# Substitutions in a minibinder against a pea helical-domain protein

The target is the bifunctional inhibitor/plant lipid transfer protein/seed storage helical domain-containing protein from Pisum sativum.

Target sequence: MKKQQMKLGSLLLLVVLMMSCRLKLSNGMSLCNMNEDGLDACKPSVTQPEPTKPTPKCCEALTGADLQCLCSYKNSAELPLLGIDPTLAASLPKECNLTPPANCD

Starting binder: SPEKIAAADKAAAALLKEAKEKFLASPPEKFPEIMEEFKAKMPIVMDEHGLDDPEDREKMFEEKSFILYLIAKKVANQ

Here is the predicted structure of the unmutated complex.
Amino acid sequence: MKKQQMKLGSLLLLVVLMMSCRLKLSNGMSLCNMNEDGLDACKPSVTQPEPTKPTPKCCEALTGADLQCLCSYKNSAELPLLGIDPTLAASLPKECNLTPPANCD
Amino acid sequence: SPEKIAAADKAAAALLKEAKEKFLASPPEKFPEIMEEFKAKMPIVMDEHGLDDPEDREKMFEEKSFILYLIAKKVANQ
């Protein structure tokens, strides 16, 4: 019964943040058809200074994603706020053998 | 109108930056209040830029609210 207690504080914080964002749960939990797990899976491949090759989990998430919607963020101020390198993010679909939308390479 | 969407989007990005600065300056117990303040400002920003289509408004609100949550989580976990 004791196996989860070290993570309880972090879990409670996440639950409080999710409860404060109740509209997010009722409005869907995705950005461009990528949920939090998909975004987390891709984060190492879009973060400087040592980006990694995308994992199969990251590429699966991108396959289901709305790439046109993701393209709309390529020049946004939101990417730096999240710690995402815009150039790496723009290259990521090609690394997963996906075709980026026009004007997004 | 794409021009109105782009203008509202840019203003929403400024609100997200403001919210991040508040997260960084506040204990985590204040994060829900900061998030509710952002959600209250979003309709005002959309009105100011003439973004009137309910589908465009809902899409932008949902996307920016999710980004807000991701920022709050990132700051809380630093």

The structures and binding effects described here, however plausible, are computed predictions rather than measurements.

## Trial 1: glutamate 63 to glycine

This substitution in the binder's third helix is predicted to impair binding. Glu63 rests against target Leu31 and hydrogen-bonds to target Tyr73. Glycine keeps neither contact and may also loosen the helix, and the binder shifts position. The starting design remains the parent sequence, the best so far, on which each trial builds.

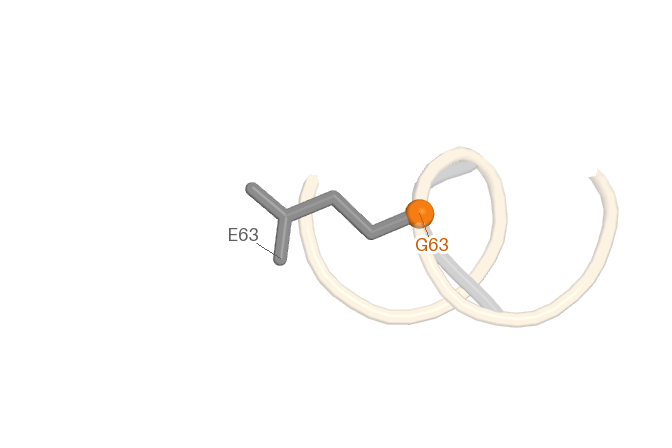
Glutamate 63 to glycine, with the old binder overlaid on the new pose and the old side chain gray, the new orange and target residues blue, though none is near enough to draw here. Each close-up shows one of several predicted models, with close polar atoms joined by dashes; the text goes by what most predictions agree on, which may be fewer bonds.

## Trial 2: lysine 74 to histidine

Predicted binding is stronger with this third-helix substitution. Both side chains touch target Leu82, but histidine adds a hydrogen bond to target Lys43. A mostly neutral ring probably suits that positive neighbor better than another lysine does. His74 joins the parent sequence.

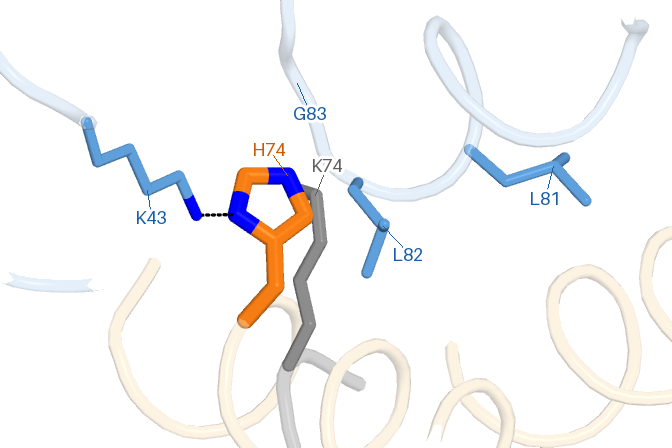
Lysine 74 to histidine, with target Lys43, Leu81, Leu82 and Gly83.

## Trial 3: alanine 13 to valine

This first-helix substitution brings a predicted gain and is carried forward. Like alanine, valine lies against target Glu78, and its extra carbons may fit more snugly along that side chain's nonpolar stem. Elsewhere, binder Tyr69 gains contact with target Leu17.

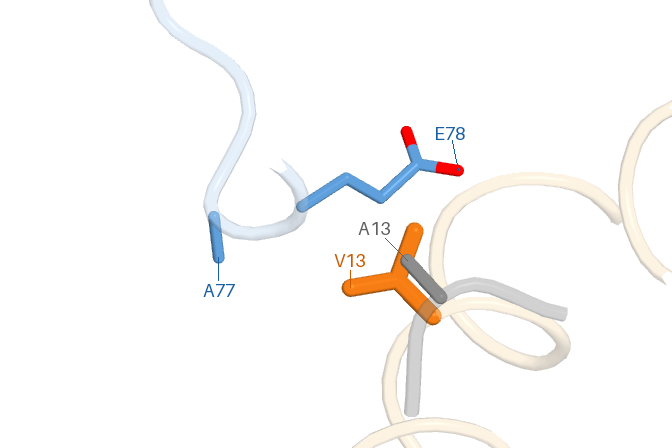
Alanine 13 to valine, with target Ala77 and Glu78.

## Trial 4: valine 13 to alanine, proline 32 to alanine, histidine 74 to aspartate

Predicted affinity is lower, so the parent sequence stands. Binder position 13 reverts to the less favorable alanine, and Ala32, in the second helix, only grazes target Val16, which proline leans on. Asp74 forms a salt bridge with target Lys43 but gives up histidine's packing against target Leu82 and Gly83. Any of these could contribute.

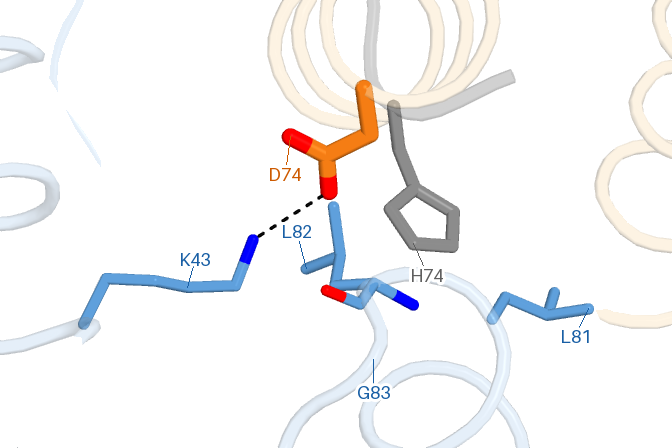
Histidine 74 to aspartate, with target Lys43, Leu81, Leu82 and Gly83.

## Trial 5: alanine 12 to leucine

Predicted binding is essentially unchanged, and the substitution is not kept. Although next to Val13 in the binder's first helix, position 12 makes no lasting target contact with either side chain. Some contacts fade along the second helix and others appear along the third, with no clear net effect.

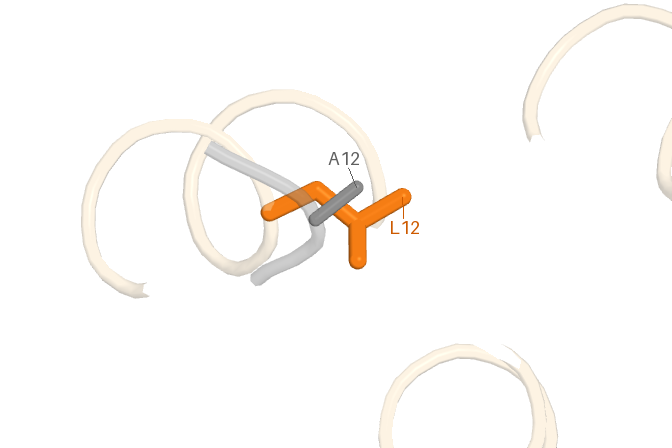
Alanine 12 to leucine, with no target residue near enough to draw.

## Trial 6: lysine 20 to glutamate, leucine 68 to histidine, tyrosine 69 to phenylalanine

The result is a large predicted loss. The variant cannot be placed reliably on the target, so only the old contacts offer clues. First-helix Lys20 hydrogen-bonds to the backbone of target Leu81, and third-helix Tyr69 to target Glu36. Glutamate and phenylalanine side chains cannot donate those bonds, a plausible cause. Binder Leu68 has little to lose, merely brushing target Cys21.

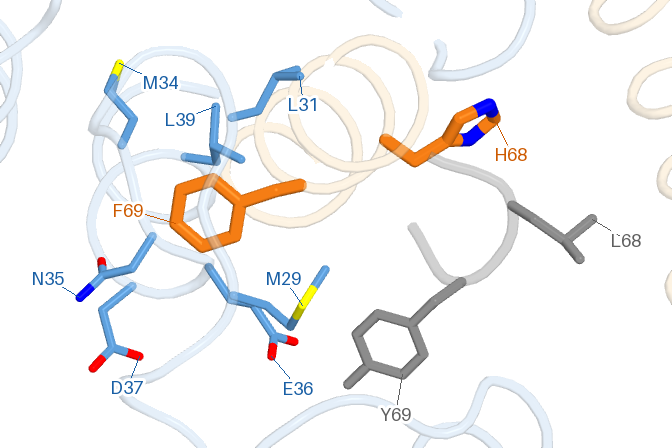
Tyrosine 69 to phenylalanine and leucine 68 to histidine, overlaid on the parent sequence's pose, with target residues including Met29, Leu31 and Glu36.

## Trial 7: lysine 17 to leucine, lysine 39 to arginine, phenylalanine 66 to leucine

Together these are predicted to impair binding. Third-helix Phe66 spreads across target Leu23, Met29, Ser30, Leu31, Glu36 and Leu39, whereas the smaller leucine reaches only Met29 and Ser30. Binder Leu17 also loosens lysine's hold on target Leu81, and Arg39 loses its hydrogen bond to the target Ser20 backbone. The missing ring is a likely contributor, though it is not tested alone.

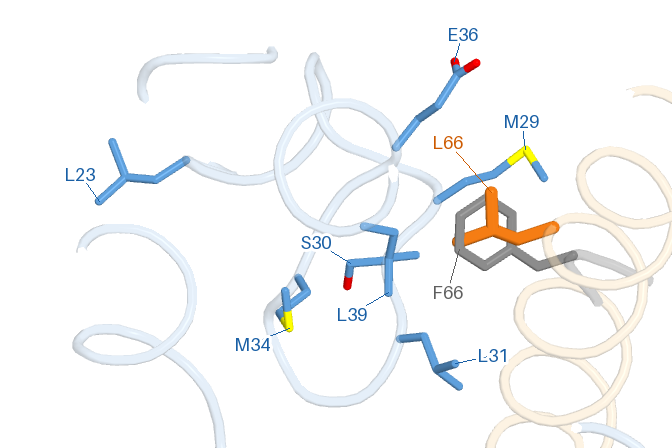
Phenylalanine 66 to leucine, with target residues including Met29, Ser30, Leu31 and Leu39.

## Trial 8: proline 32 to aspartate, leucine 68 to phenylalanine, isoleucine 71 to methionine

Predicted binding is weaker. Third-helix Ile71 sits against target Leu81 and Leu82, but methionine retains only Leu81, suggesting that a branched side chain fits this hydrophobic patch better. Binder Asp32 loses proline's contact with target Val16, and Phe68 finds no steady partner, so the cost may be shared.

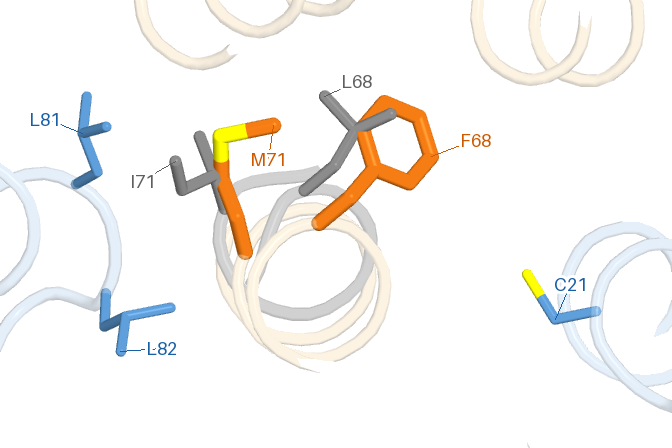
Isoleucine 71 to methionine and leucine 68 to phenylalanine, with target Cys21, Leu81 and Leu82.

## Trial 9: lysine 17 to arginine, glutamate 63 to phenylalanine, isoleucine 67 to valine

Predicted affinity is much lower. Binder Arg17 still touches target Leu81. In the third helix, Phe63 settles against target Leu31 and Tyr73, which glutamate only skims in the parent sequence, while Val67 leaves those residues for target Glu78. Binder Val13 and Leu16 lose their contact with Glu78, so the rearrangement may disturb the first helix's fit.

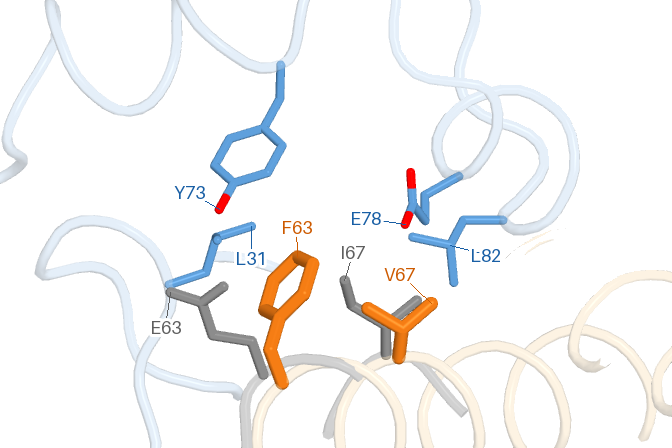
Isoleucine 67 to valine and glutamate 63 to phenylalanine, with target Leu31, Tyr73, Glu78 and Leu82.

## Trial 10: glutamate 29 to aspartate

This substitution leaves predicted affinity about level and is not carried forward. It shortens a side chain in the binder's second helix while preserving its charge, and neither version engages the target steadily.

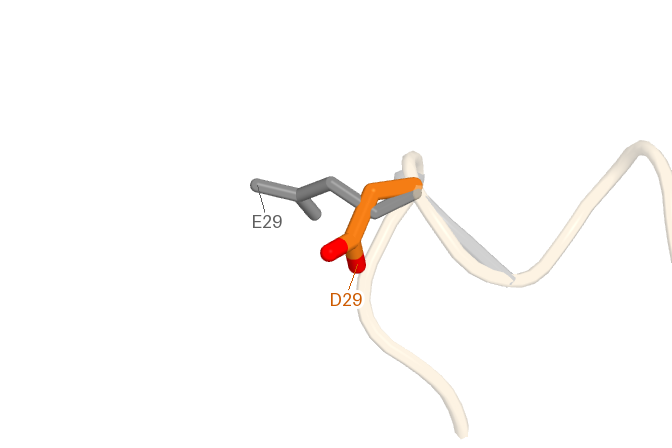
Glutamate 29 to aspartate, with no target residue near enough to draw.

## Trial 11: proline 28 to leucine

There is no appreciable change in predicted binding, so proline stays. Either residue, early in the binder's second helix, rests against target Leu13. Both offer a nonpolar surface, and leucine's longer reach apparently adds little.

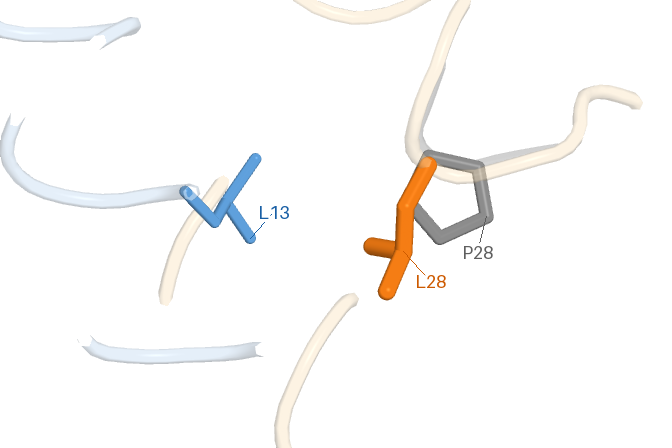
Proline 28 to leucine, with target Leu13.

## Trial 12: lysine 64 to tyrosine, phenylalanine 66 to lysine, lysine 73 to histidine

These third-helix substitutions are predicted to impair binding severely. Tyr64 forfeits the salt bridge to target Glu78. Lys66 trades the ring's broad packing for a hydrogen bond to the target Ser30 backbone. His73 replaces salt bridges to target Glu36 and Asp40 with hydrogen bonds and packing. The binder shifts, plausibly because it has lost both positive charge beside acidic residues and a hydrophobic anchor.

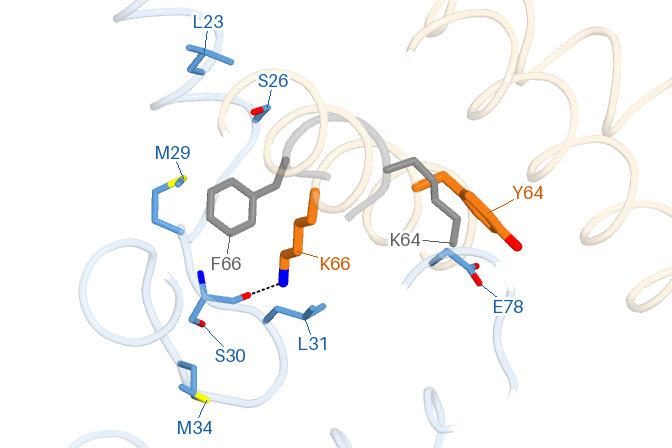
Phenylalanine 66 to lysine and lysine 64 to tyrosine, with target residues including Met29, Ser30, Leu31 and Glu78.

## Trial 13: lysine 17 to tryptophan

The outcome of this first-helix substitution is a predicted loss. Tryptophan keeps lysine's contact with target Leu81, adds packing against target Pro80 and hydrogen-bonds to the target Ala77 backbone. These contacts do not explain the result, a reminder that a larger interface need not be a better one.

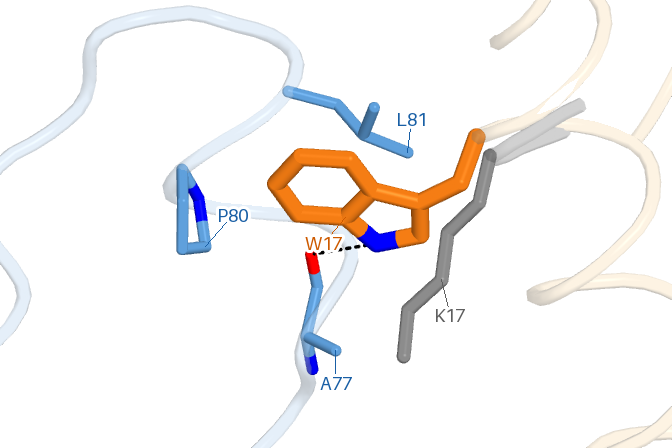
Lysine 17 to tryptophan, with target Ala77, Pro80 and Leu81.

## Trial 14: phenylalanine 31 to lysine, phenylalanine 66 to tyrosine, isoleucine 67 to threonine

Predicted binding is weaker, and the binder changes position. Second-helix Lys31 loses phenylalanine's contact with target Leu17. Binder Tyr66 retains only target Met29 and Ser30, and Thr67 moves from target Leu31 and Tyr73 to Glu78. Each substitution adds polarity where a nonpolar side chain meets largely hydrophobic partners, which may account for the combined cost.

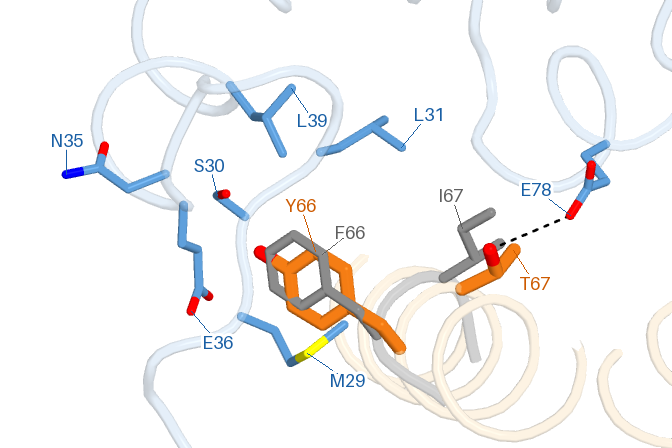
Phenylalanine 66 to tyrosine and isoleucine 67 to threonine, with target residues including Met29, Ser30, Leu31 and Glu78.

## Trial 15: lysine 20 to leucine, tyrosine 69 to isoleucine, alanine 76 to isoleucine

Predicted affinity is far lower. Binder Leu20 touches target Leu81 but cannot hydrogen-bond to its backbone. Binder Tyr69 lies against target Leu14, Leu17, Met18 and Leu23 and bonds to Glu36, whereas isoleucine meets only target Met29. Binder Ile76 loses just a faint contact with target Leu13. As in trial 6, positions 20 and 69 change together, so their effects cannot be separated.

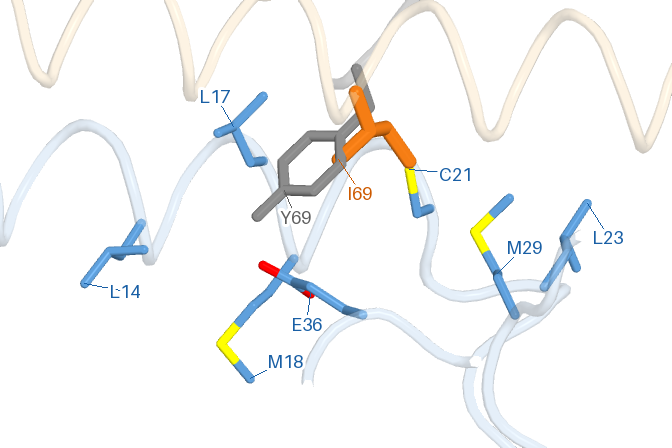
Tyrosine 69 to isoleucine, with target residues including Leu17, Met18, Met29 and Glu36.

## Trial 16: leucine 24 to lysine, histidine 49 to glutamine, histidine 74 to aspartate

This combination is predicted to impair binding. Binder positions 24 and 49, in the first and second helices, have no stable target contact before or after. Asp74 again pairs with target Lys43 while abandoning target Leu82 and Gly83. The repeat suggests that a salt bridge does not make up for histidine's packing, although the other substitutions could affect the binder's fold.

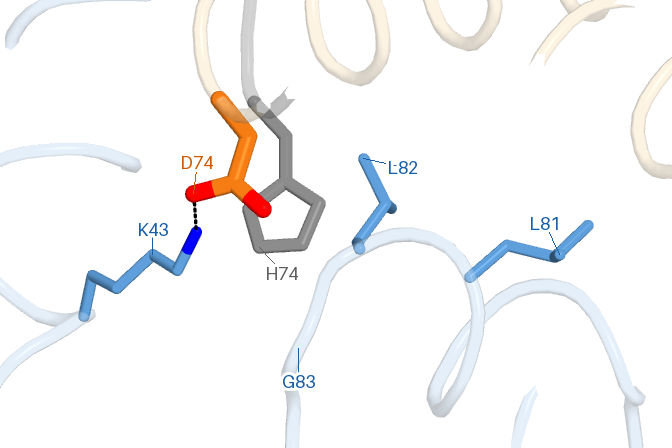
Histidine 74 to aspartate, with target Lys43, Leu81, Leu82 and Gly83.

## Trial 17: isoleucine 67 to phenylalanine

Predicted binding is weaker with this single substitution. The ring keeps isoleucine's contacts with target Leu31 and Tyr73 and extends to target Glu78 and Leu82. However, binder Phe66 loses contact with target Glu36, and binder Pro32 with target Val16. The added bulk may unsettle the surrounding fit, though the contacts give no firm explanation.

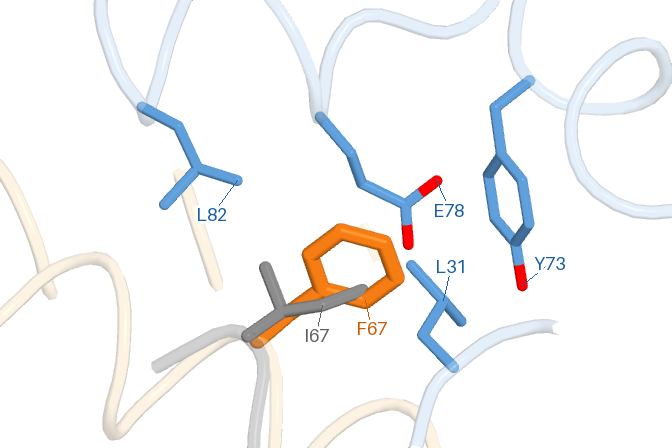
Isoleucine 67 to phenylalanine, with target Leu31, Tyr73, Glu78 and Leu82.

## Trial 18: lysine 20 to isoleucine, methionine 35 to serine, lysine 39 to aspartate

A large predicted loss follows, and the binder shifts. Ile20 touches target Leu81 without lysine's backbone hydrogen bond. In the second helix, Ser35 loses methionine's packing against target Leu17 and Cys21. Binder Asp39 gives up contacts with target Ser20 and Cys21 and hardly reaches Arg22, despite their opposite charges. Every variant lacking Lys20 fares much worse, but always with other substitutions present.

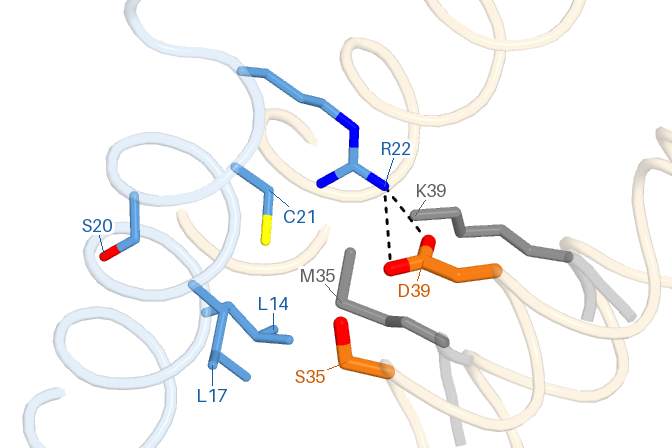
Lysine 39 to aspartate and methionine 35 to serine, with target residues including Leu17, Ser20, Cys21 and Arg22.

## Trial 19: valine 13 to isoleucine, glutamate 63 to arginine, alanine 76 to lysine

Together these are predicted to improve binding, and all are kept. Binder Ile13 continues to lie against target Glu78, Arg63 makes firmer contact with target Leu31 than glutamate does, and Lys76 has no steady partner. Better packing or extra positive charge near an acidic surface could be responsible, but no substitution can be credited alone. The gain comes even though binder Pro32, Met35 and Lys39 lose contacts.

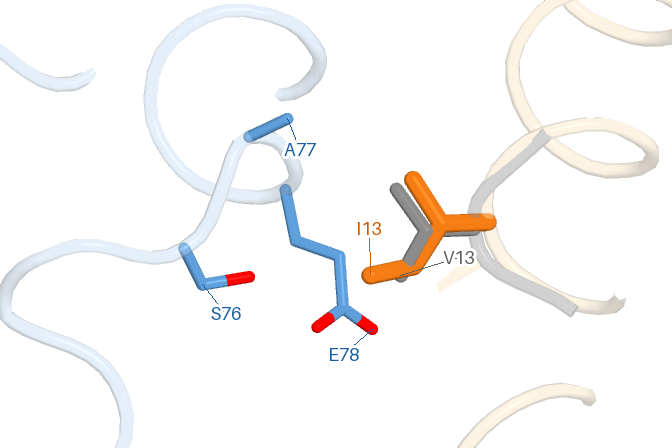
Valine 13 to isoleucine, with target Ser76, Ala77 and Glu78.

## The resulting design

The trial 19 variant is the best overall, with a confidently modelled interface and much stronger predicted binding than the start. It differs from the starting binder by Ile13, Arg63, His74 and Lys76.

Final binder: SPEKIAAADKAAIALLKEAKEKFLASPPEKFPEIMEEFKAKMPIVMDEHGLDDPEDREKMFERKSFILYLIAKHVKNQ

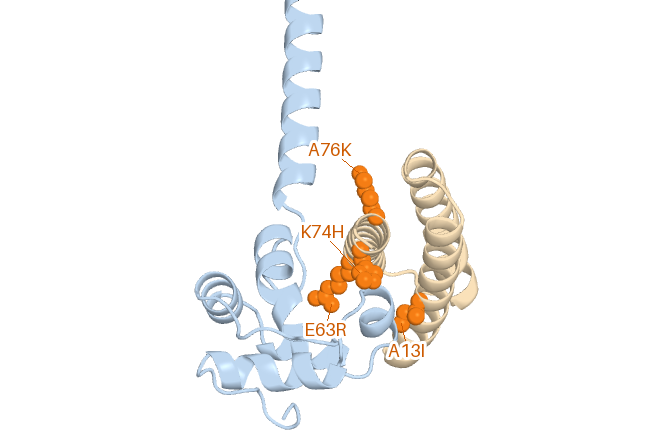
The final complex, with the target pale blue, the binder pale orange and side chains that differ from the start as orange spheres.

## What this target wants from a binder

The predictions favor an interface carried by the binder's first and third helices, and the second makes no steady contact in the final design. On the first helix, they favor valine or isoleucine at position 13 and leucine at 16 against target Glu78. Lys17 and Lys20 lie against target Leu81, with Lys20 donating a hydrogen bond to its backbone.

On the third helix, they favor Phe66 across the target patch around Met29, Leu31 and Leu39, Arg63 beside target Leu31, and Ile71 against target Leu81 and Leu82. The target's acidic residues are met by binder Lys64 at Glu78, Tyr69 at Glu36, and Lys73 at Glu36 and Asp40. Binder His74 combines a hydrogen bond to target Lys43 with packing against Leu82 and Gly83. Many of these preferences rest on retained contacts or grouped substitutions, so they are less certain than the isolated gains at positions 13 and 74.

Single substitutions argue against glycine at binder position 63, tryptophan at 17 and phenylalanine at 67, where isoleucine does best among the residues tried. Grouped ones caution against aspartate at 74 and against replacing Lys20, Phe66 or Tyr69. The substitutions tried at binder positions 12, 28 and 29 make little predicted difference.